Biochemist: Our target is the nicotinamide-nucleotide amidohydrolase PncC from Anatilimnocola, an enzyme that removes the amide group from nicotinamide mononucleotide. What chemical problem does its binding site pose?

Structural biologist: It's a mixed surface. Small greasy side chains on a helix lie close to several arginines and lysines, and a strand beside them offers its backbone for pairing. A binder has to bury oil next to positive charge without mismatching either. All structures and outcomes we discuss are computed, not measured at the bench.

Biochemist: Here are the two chains, each numbered from its first residue.

Target sequence: MSIPQVARRVAKLLAEKQRKVAFAESCTGGLVSGALTAVPGISAWHCGGVVTYRNETKQALLKIPASLLTDPGPVSEIVARRMAAGVLAIIPEANISVSVTGHLGPQAPPELDGLVFIGVGQRRAKKTTVSVHELRLPAGTTRLARQKQVVAAALELLGAALTD

Starting binder sequence, a 71-residue minibinder: GKVRLTVGDKSKVMSVEEAERKLEEIADKFEKKGYFAMIAYYEQEQEYELLVTDPNGILEIEASAEPVEEN

Predicted structure:
């Protein structure tokens, strides 16, 4: 399924379920959010987001502890979880979130190359829970191809959370 | 189970249920002042955080509850 096709499906689900989404993106640079903005009428459901590309930005905007950004590091399950929770805290209109942090390469350490975590946060009343999904992107593809794979995966995971 | 609830510079060990009640009380106080408050639960860490955002969008972590080992 193409990115425009999955974005249209997600937009329909957001409207059907009356859910409002926010994004916390690192390696995708705002492209998950951007793919969804191509859908007419999306402003009713898309609440914006942040691009926390640097560790310092993750700390400043989302209050992710510096210790977690050192160990286990910014590409980790716990950082993805906290990014998804944090963006819902700073954008109160939203009640579902997507976070993305990963190593797209090519200069990542071998054990980290292509490792991506995608968090999906869901708020009900005052409480938020977050699921995190780990991806390992194929070796031998371009950084742009990997980035597109992550965008598609993030939108698919958002759609799956909306149908639960 | 038991958790250490931390609010500012103070901490106290209590049951998970008591910590949840305390976190909800603190959240309610912030909401009455016009702030946005939410309680995040991180299941793998068994950890809670109270996230509070002022009207300008500035986020602070105002409380947390972390598991403790029993003696």
């Amino acid at each position: 399924m193409s990115i425009p096709q999955v974005a249209r499906r997600v937009a329909k689900l957001l409207a059907e379920k009356q859910r409002k989404v926010a994004f916390a993106e690192s390696c995708t640079g705002g492209l998950v959010s951007g793919a969804l903005t191509a859908v007419p009428g999306i402003s009713a459901w898309h609440c914006g987001g942040v691009v926390t590309y640097r560790n310092e930005t993750k700390q400043a905007l989302l209050k992710i502890p510096a210790s977690l950004l050192t160990d286990p590091g910014p590409v980790s399950e716990i950082v993805a979880r906290r990014m998804a929770a944090g963006v819902l805290a700073i954008i109160p209109e939203a009640n579902i979130s997507v976070s993305v942090t990963g190593h797209l390469g090519p200069q990542a350490p071998p054990e980290l190359d292509g490792l991506v975590f995608i968090g999906v946060g869901q708020r009900r009343a005052k409480k938020t829970t977050v699921s995190v999904h780990e991806l390992r992107l194929p070796a031998g593809t371009t950084r742009l191809a990997r980035q597109k794979q992550v965008v598609a995966a993030a939108l698919e995971l958002l759609g799956a959370a909306l149908t639960d | 189970g038991k958790v250490r609830l931390t609010v500012g510079d103070k901490s106290k060990v209590m049951s998970v249920e008591e910590a949840e009640r305390k976190l909800e009380e603190i959240a309610d106080k912030f909401e009455k002042k016009g702030y946005f408050a939410m309680i995040a639960y991180y299941e793998q860490e068994q950890e809670y955080e109270l996230l509070v955002t002022d009207p300008n969008g500035i986020l602070e972590i105002e409380a947390s509850a972390e598991p403790v080992e029993e003696n």

Structural biologist: In the starting model, the binder's strand 3, including Phe36, Met38 and Tyr42, covers the target's Ala85, Ala89 and Arg123. Binder glutamates face the target's Arg81, Arg82 and Lys126. This is our first parent sequence.

Biochemist: Take strand 3 first. If we swap in lysine in place of Met38, does the binder hold onto the target any differently?

Structural biologist: Yes, it is predicted to lose hold, by a wide margin. Met38 packs against the target's Ala85, Leu88, Ala89, Arg123 and Thr128. With lysine, the model finds no reliable docking. Probably a positive charge is a poor fit for a greasy pocket that already has an arginine beside it. The parent stays unchanged.

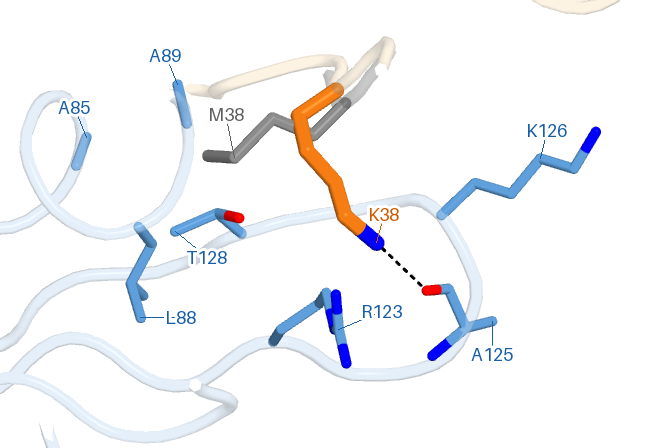
Lysine in place of Met38, near target residues Ala85, Leu88, Ala89, Arg123 and Thr128; the old side chain is gray, the new one orange and the target's residues blue. The close-ups each come from a single predicted structure, whose polar contacts are dashed; the description keeps to bonds found in a majority of the models.

Biochemist: I would be grateful to learn whether the variant with isoleucine in place of Tyr42, also on strand 3, is expected to keep, gain or lose binding to the target.

Structural biologist: Likely to lose binding, and heavily. Tyr42 lies over the target's Arg81, Arg82 and Ala85, and the isoleucine variant has no dependable placement. One inference is that isoleucine lacks the flat aromatic face that suits arginine side chains. Tyr42 stays.

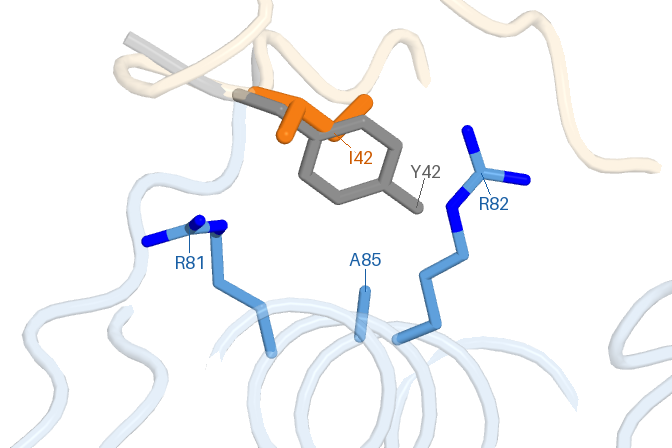
Isoleucine in place of Tyr42, laid onto the earlier design's pose, with target residues Arg81, Arg82 and Ala85.

Biochemist: On strand 5, what's the verdict on isoleucine in place of Leu59?

Structural biologist: Neutral: predicted binding is about unchanged. Leu59 touches the target's Leu62, Lys63, Ala89 and Ile90. Isoleucine keeps all four and adds Gly86. Elsewhere, the binder's Glu60 loses its salt bridge with Lys63, while Tyr41 gains packing on Lys127. The two residues are similar in size and greasiness, which probably explains the tie. The parent keeps leucine.

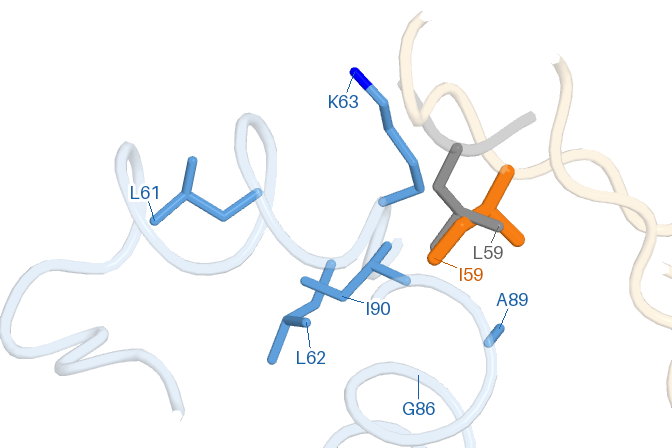
Isoleucine in place of Leu59, with target residues Leu61, Leu62, Lys63, Gly86, Ala89 and Ile90.

Biochemist: Back to position 42, with aspartate in place of Tyr42. Is that variant worse at binding the target than the running best?

Structural biologist: Yes, it is predicted to be far worse. Two arginines nearby might seem to invite an acid, yet the model has no trustworthy pose for this one. Aspartate is small and charged, so it presumably can't replace the broad contact tyrosine makes with Arg81, Arg82 and Ala85. The parent stands.

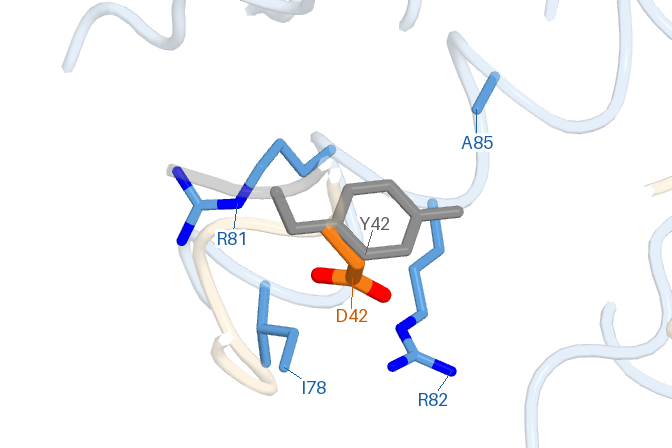
Aspartate in place of Tyr42, laid onto the earlier design's pose, with target residues Ile78, Arg81, Arg82 and Ala85.

Biochemist: Gln44 sits in the loop after strand 3. In which direction does glutamate in place of Gln44 push binding?

Structural biologist: Upward, by prediction. Gln44 makes only slight contact with the target's Glu77 and Arg81, whereas Glu44 forms a salt bridge with Arg81. The added negative charge is the likely reason. This mutation is carried forward, so the parent sequence now has Glu44.

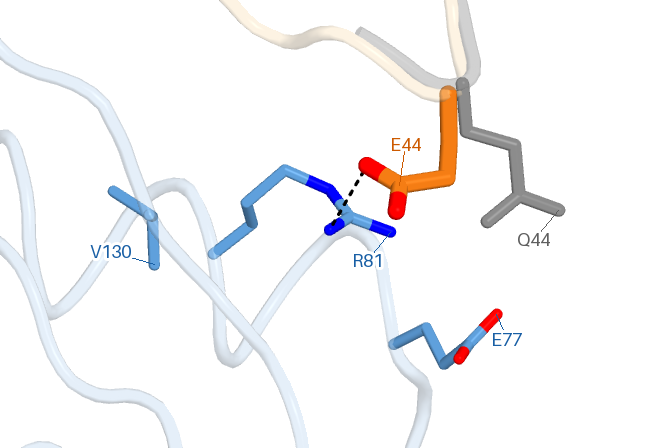
Glutamate in place of Gln44, with target residues Glu77, Arg81 and Val130.

Biochemist: On helix 1, if we swap in aspartate in place of Glu31, does the binder hold on any differently?

Structural biologist: Not really; the prediction is about the same as before. Either acid forms a salt bridge with the target's Lys126, though the binder's Asp28 loses its own bridge to that lysine. Keeping the charge probably matters more here than side-chain length. The parent retains Glu31.

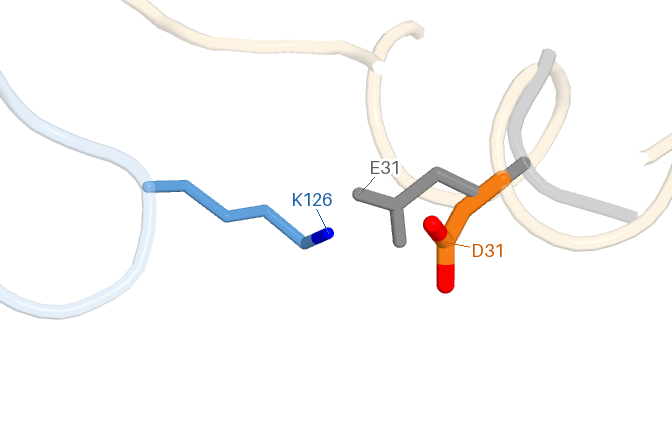
Aspartate in place of Glu31, with target residue Lys126.

Biochemist: The following trial combines three mutations: phenylalanine in place of Glu31, tyrosine in place of Glu44 and phenylalanine in place of Thr53 on strand 4. Is this variant expected to keep, gain or lose binding?

Structural biologist: Likely to lose binding, and by a lot. The parent has salt bridges from Glu31 to Lys126 and from Glu44 to Arg81, and the Thr53 side chain hydrogen-bonds to the backbone of Ala89. The triple variant settles into no clear arrangement. It removes two acids and a polar group at once, so the blame can't be divided. None is kept.

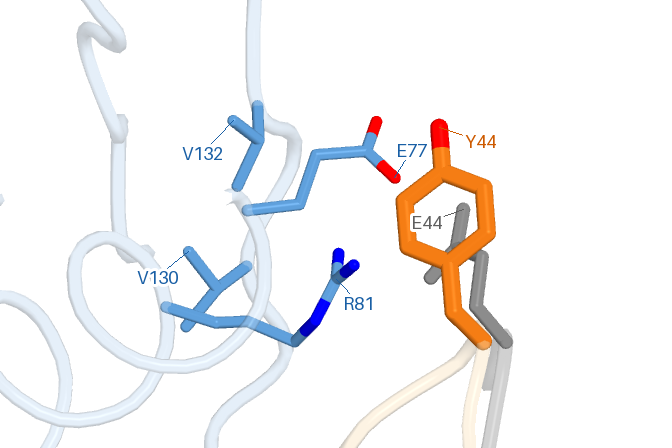
Tyrosine in place of Glu44, laid onto the earlier design's pose, with target residues Glu77, Arg81, Val130 and Val132.

Biochemist: What's the verdict on valine in place of Phe36, at the start of strand 3?

Structural biologist: Unfavourable, with weaker binding predicted. Phe36 packs against the target's Ala89, Pro92 and Arg123, and valine reaches only Pro92. Its smaller side chain probably leaves part of the surface uncovered. Phe36 remains.

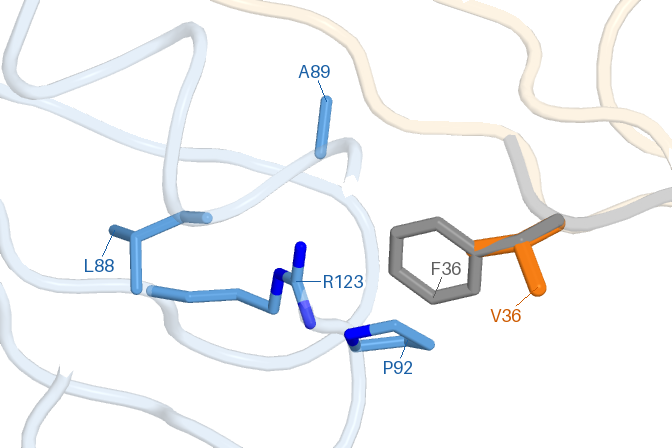
Valine in place of Phe36, with target residues Leu88, Ala89, Pro92 and Arg123.

Biochemist: Now tyrosine in place of Phe36, together with aspartate in place of Glu45 in the loop and aspartate in place of Glu47 on strand 4. Is this variant worse than the running best?

Structural biologist: Yes, it is predicted to be worse. Tyr36 keeps the phenylalanine contacts and adds a hydrogen bond to Arg123, so the loss isn't obvious there. Asp45 still bridges Arg81 but loses Ile78 and comes close to the target's Glu77, a like charge. Asp47 bridges Arg81 instead of Arg82, and Glu44 loses its bridge to Arg81. The shorter acids may disturb the charge pairing, but the trial doesn't separate the three. The parent is unchanged.

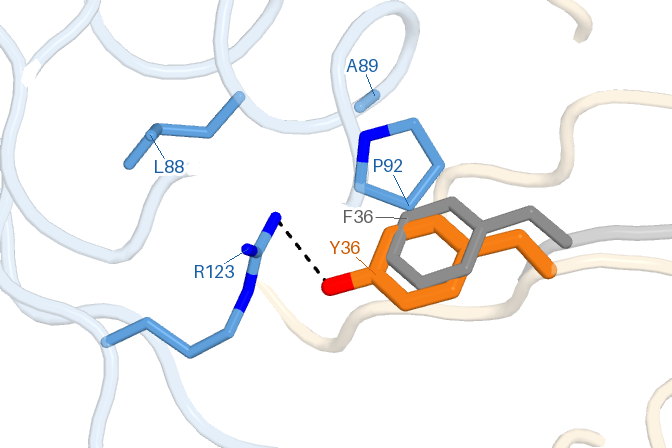
Tyrosine in place of Phe36, with target residues Leu88, Ala89, Pro92 and Arg123.

Biochemist: Also on strand 4, in which direction does methionine in place of Glu49 push binding?

Structural biologist: Sharply downward, by prediction. Glu49 forms a salt bridge with the target's Arg82. Methionine can't, and the model no longer commits to a docked position. Loss of the charge pair is a plausible cause. Glu49 stays.

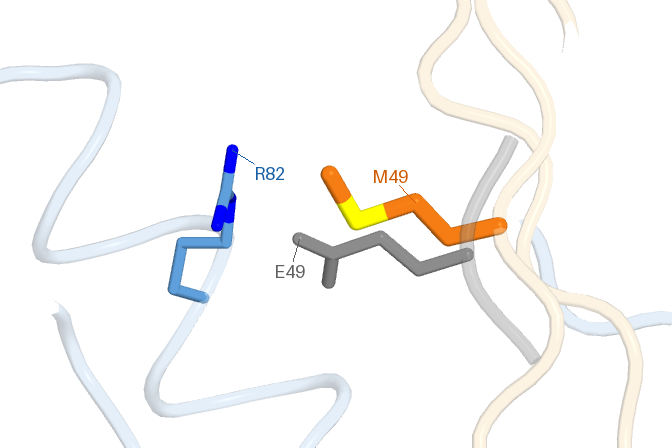
Methionine in place of Glu49, with target residue Arg82.

Biochemist: And if we swap in methionine in place of Glu45, does the binder hold on any differently?

Structural biologist: Yes, it is predicted to lose hold badly. Glu45 packs on Ile78 and Arg81 and also bridges Arg81. Met45 still packs on Arg81, but the bridge and the Ile78 contact are gone. Grease alone apparently doesn't replace the charge. The parent keeps Glu45.

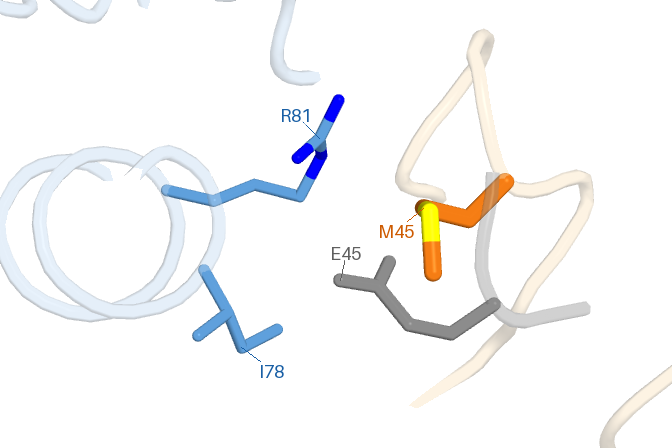
Methionine in place of Glu45, with target residues Ile78 and Arg81.

Biochemist: Returning to Phe36, is the variant with leucine there expected to keep, gain or lose binding?

Structural biologist: Likely to lose binding, and by a large margin. Like valine, leucine touches only Pro92, giving up Ala89 and Arg123. The binder's Glu31 gains packing on Lys126, which doesn't rescue it. Leucine is greasy but not aromatic, and that may be what counts. The contacts don't show why it fares worse than valine. Phe36 stays.

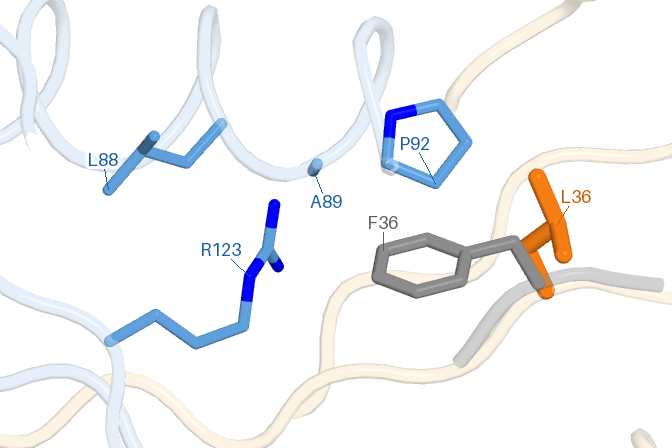
Leucine in place of Phe36, with target residues Leu88, Ala89, Pro92 and Arg123.

Biochemist: What's the verdict on glutamate in place of Ile39, in the middle of strand 3?

Structural biologist: Unfavourable, with much weaker binding predicted. The backbone of residue 39 pairs with the backbones of the target's Lys126 and Thr128, and the glutamate variant gives no firm pose. Ile39's side chain has no listed target contact, so the interface doesn't directly explain the loss. A charge may simply be unwelcome at this place in the binder. Ile39 stays.

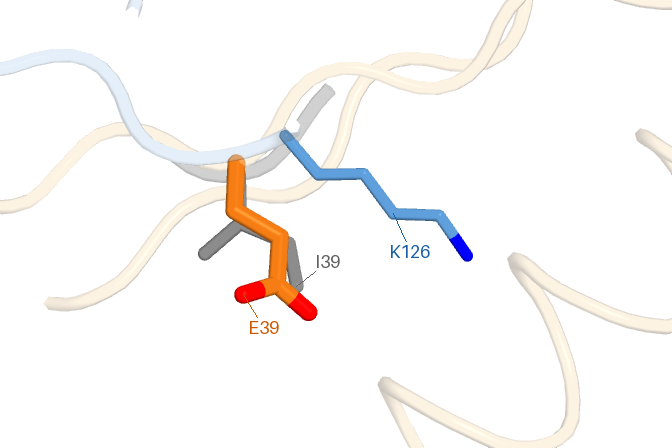
Glutamate in place of Ile39, with target residue Lys126.

Biochemist: Consider methionine in place of Ile39, glycine in place of Ala40 and isoleucine in place of Tyr41, all together. Is that variant worse than the running best?

Structural biologist: Yes, far worse by prediction. Residues 39 and 41 both pair through their backbones with the target strand, Tyr41 packs on Lys127 and Thr129, and Ala40 makes only light contact. With all three changed, the model loses its grip on the arrangement. Glycine's flexibility could weaken the strand, but no single mutation can be blamed. None is carried forward.

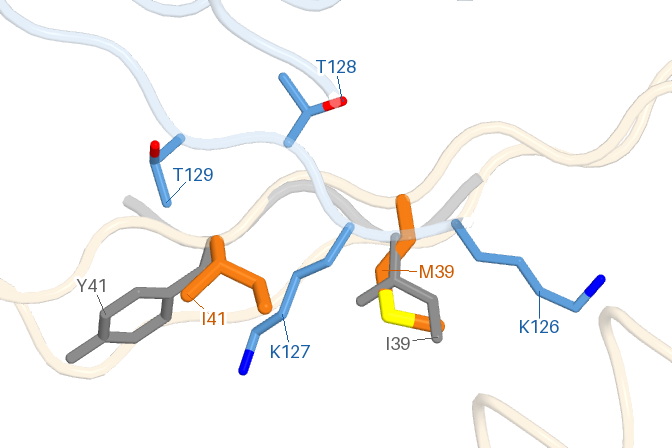
Isoleucine in place of Tyr41 and methionine in place of Ile39, laid onto the earlier design's pose, with target residues Lys126, Lys127, Thr128 and Thr129.

Biochemist: In which direction do tyrosine in place of Ala40, leucine in place of Tyr42 and lysine in place of Glu44 jointly push binding?

Structural biologist: Strongly downward, by prediction, with no credible docking. Ala40 lies lightly against Ala85 and Thr128, Tyr42 covers the arginines and Glu44 bridges Arg81. Lysine there puts positive charge near positive charge, a likely problem, though the other two mutations may contribute. The parent is unchanged.

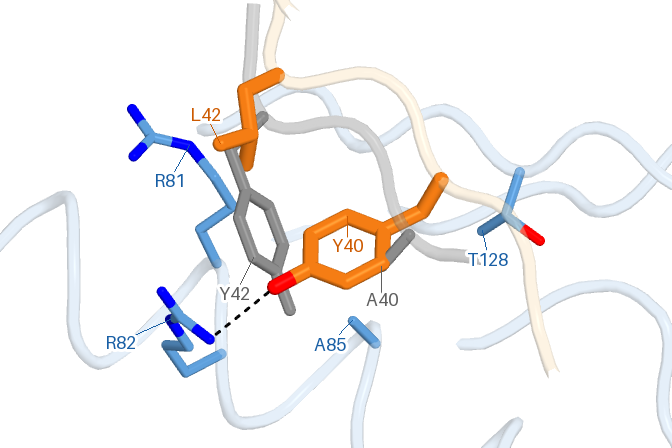
Leucine in place of Tyr42 and tyrosine in place of Ala40, with target residues Arg81, Arg82, Ala85 and Thr128.

Biochemist: Another triple: aspartate in place of Glu31, phenylalanine in place of Tyr42 and leucine in place of Glu49. Does the binder hold onto the target any differently?

Structural biologist: Yes, it is predicted to hold on better. Asp31 keeps the bridge to Lys126. Phe42 keeps tyrosine's contacts and adds Ile78. Leu49 gives up the bridge to Arg82 but packs on it. Leu59 gains a backbone hydrogen bond to Lys63, while Glu20 loses a bridge to Lys127. Extra greasy contact may help, but the gain belongs to the set. All three are carried forward, joining Glu44 in the parent sequence.

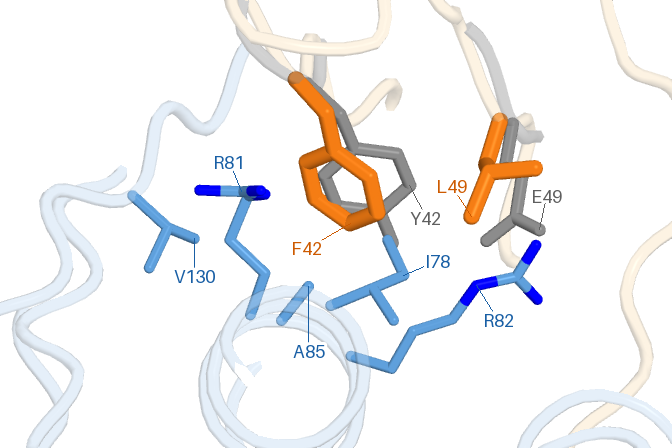
Phenylalanine in place of Tyr42 and leucine in place of Glu49, with target residues Ile78, Arg81, Arg82, Ala85 and Val130.

Biochemist: Against that new parent, is alanine in place of Ile39 expected to keep, gain or lose binding?

Structural biologist: Likely to lose binding, again heavily. Alanine could in principle make the same backbone pairing, yet no convincing pose emerges. The target contacts don't explain it. Perhaps the binder needs a bulky greasy side chain here for its own stability. Ile39 stays.

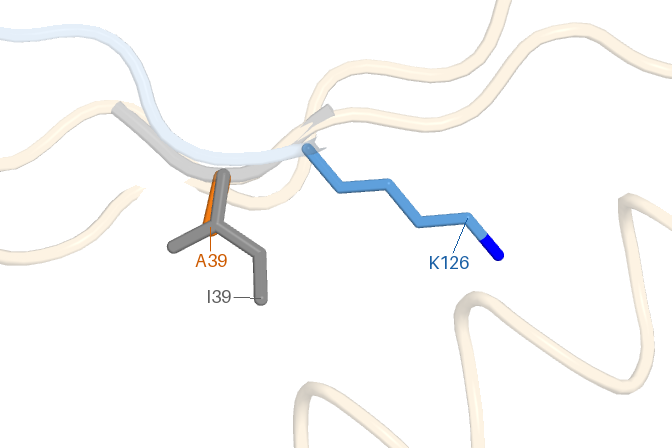
Alanine in place of Ile39, with target residue Lys126.

Biochemist: On helix 1, what's the verdict on tyrosine in place of Glu24?

Structural biologist: Favourable: binding is predicted to improve. Glu24 has no steady target contact, while Tyr24 packs on Lys126. Glu20 regains its bridge to Lys127, Tyr41 packs on Lys127 and Leu51 packs on Ala85. The likely gain is an aromatic surface lying against a lysine side chain. Tyr24 joins the parent sequence.

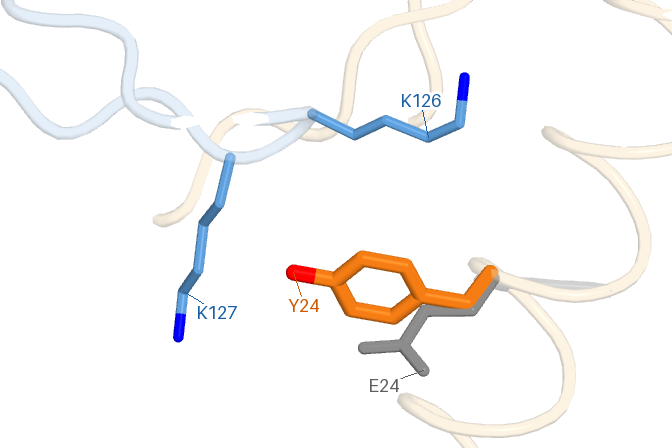
Tyrosine in place of Glu24, with target residues Lys126 and Lys127.

Biochemist: Then tyrosine in place of Phe36, glutamine in place of Glu44 and isoleucine in place of Thr53. Is this variant worse than the running best?

Structural biologist: Yes, far worse by prediction, without a pose to rely on. Phe36 packs on Ala89, Pro92 and Arg123, Glu44 packs on Arg81, and Thr53 hydrogen-bonds to the backbone of Ala89. Isoleucine can't make that side-chain hydrogen bond, which may matter, but the three effects stay tangled. The parent is kept.

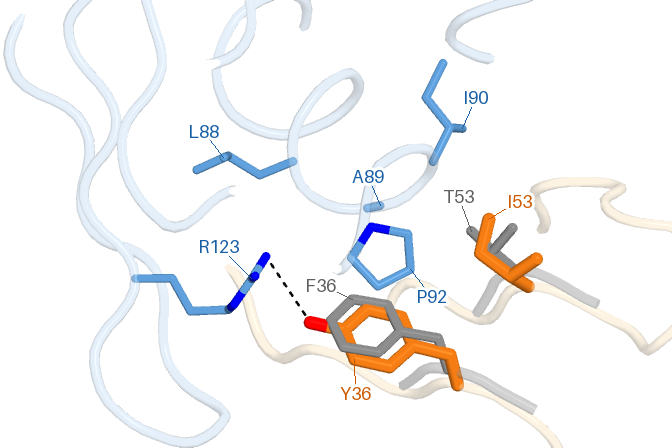
Tyrosine in place of Phe36 and isoleucine in place of Thr53, with target residues Leu88, Ala89, Ile90, Pro92 and Arg123.

Biochemist: Which sequence stands as the overall best?

Structural biologist: The parent with Tyr24, Asp31, Phe42, Glu44 and Leu49. It is predicted to be far better than the starting design, though whether it really binds is unknown.

Best binder sequence: GKVRLTVGDKSKVMSVEEAERKLYEIADKFDKKGYFAMIAYFEEEQEYLLLVTDPNGILEIEASAEPVEEN

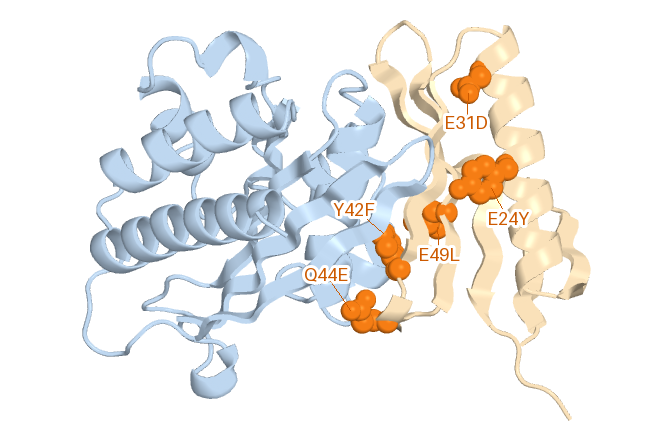
The whole final complex, with the target pale blue, the binder pale orange and the side chains that differ from the start shown as orange spheres.

Biochemist: So what does this target want from a binder?

Structural biologist: The predictions favor a greasy, partly aromatic centre on strand 3. Position 36 favors phenylalanine: valine and leucine each lose ground, and tyrosine has only been tried in losing combinations. Position 38 favors methionine over lysine. Position 42 favors a flat aromatic over the arginines. Isoleucine and aspartate fail there alone, leucine fails in company, and phenylalanine appears in a winning set.

Biochemist: And the charges?

Structural biologist: Acids suit the rim. Glutamate at 45 faces Arg81, and either acid at 31 serves Lys126. At 44, glutamate beats glutamine in a direct comparison, while tyrosine and lysine appear only in losing sets. Position 49 is less settled: methionine alone fails, yet leucine succeeds alongside other mutations. At 24, tyrosine against Lys126 looks better than an idle glutamate.

Biochemist: What should a designer avoid?

Structural biologist: The predictions advise against lysine in the greasy pocket and against disturbing Ile39, even though its side chain has no listed target contact. Thr53 is best left alone too, with some doubt, since its replacements were only tried in groups. Position 59 is more forgiving, accepting leucine or isoleucine.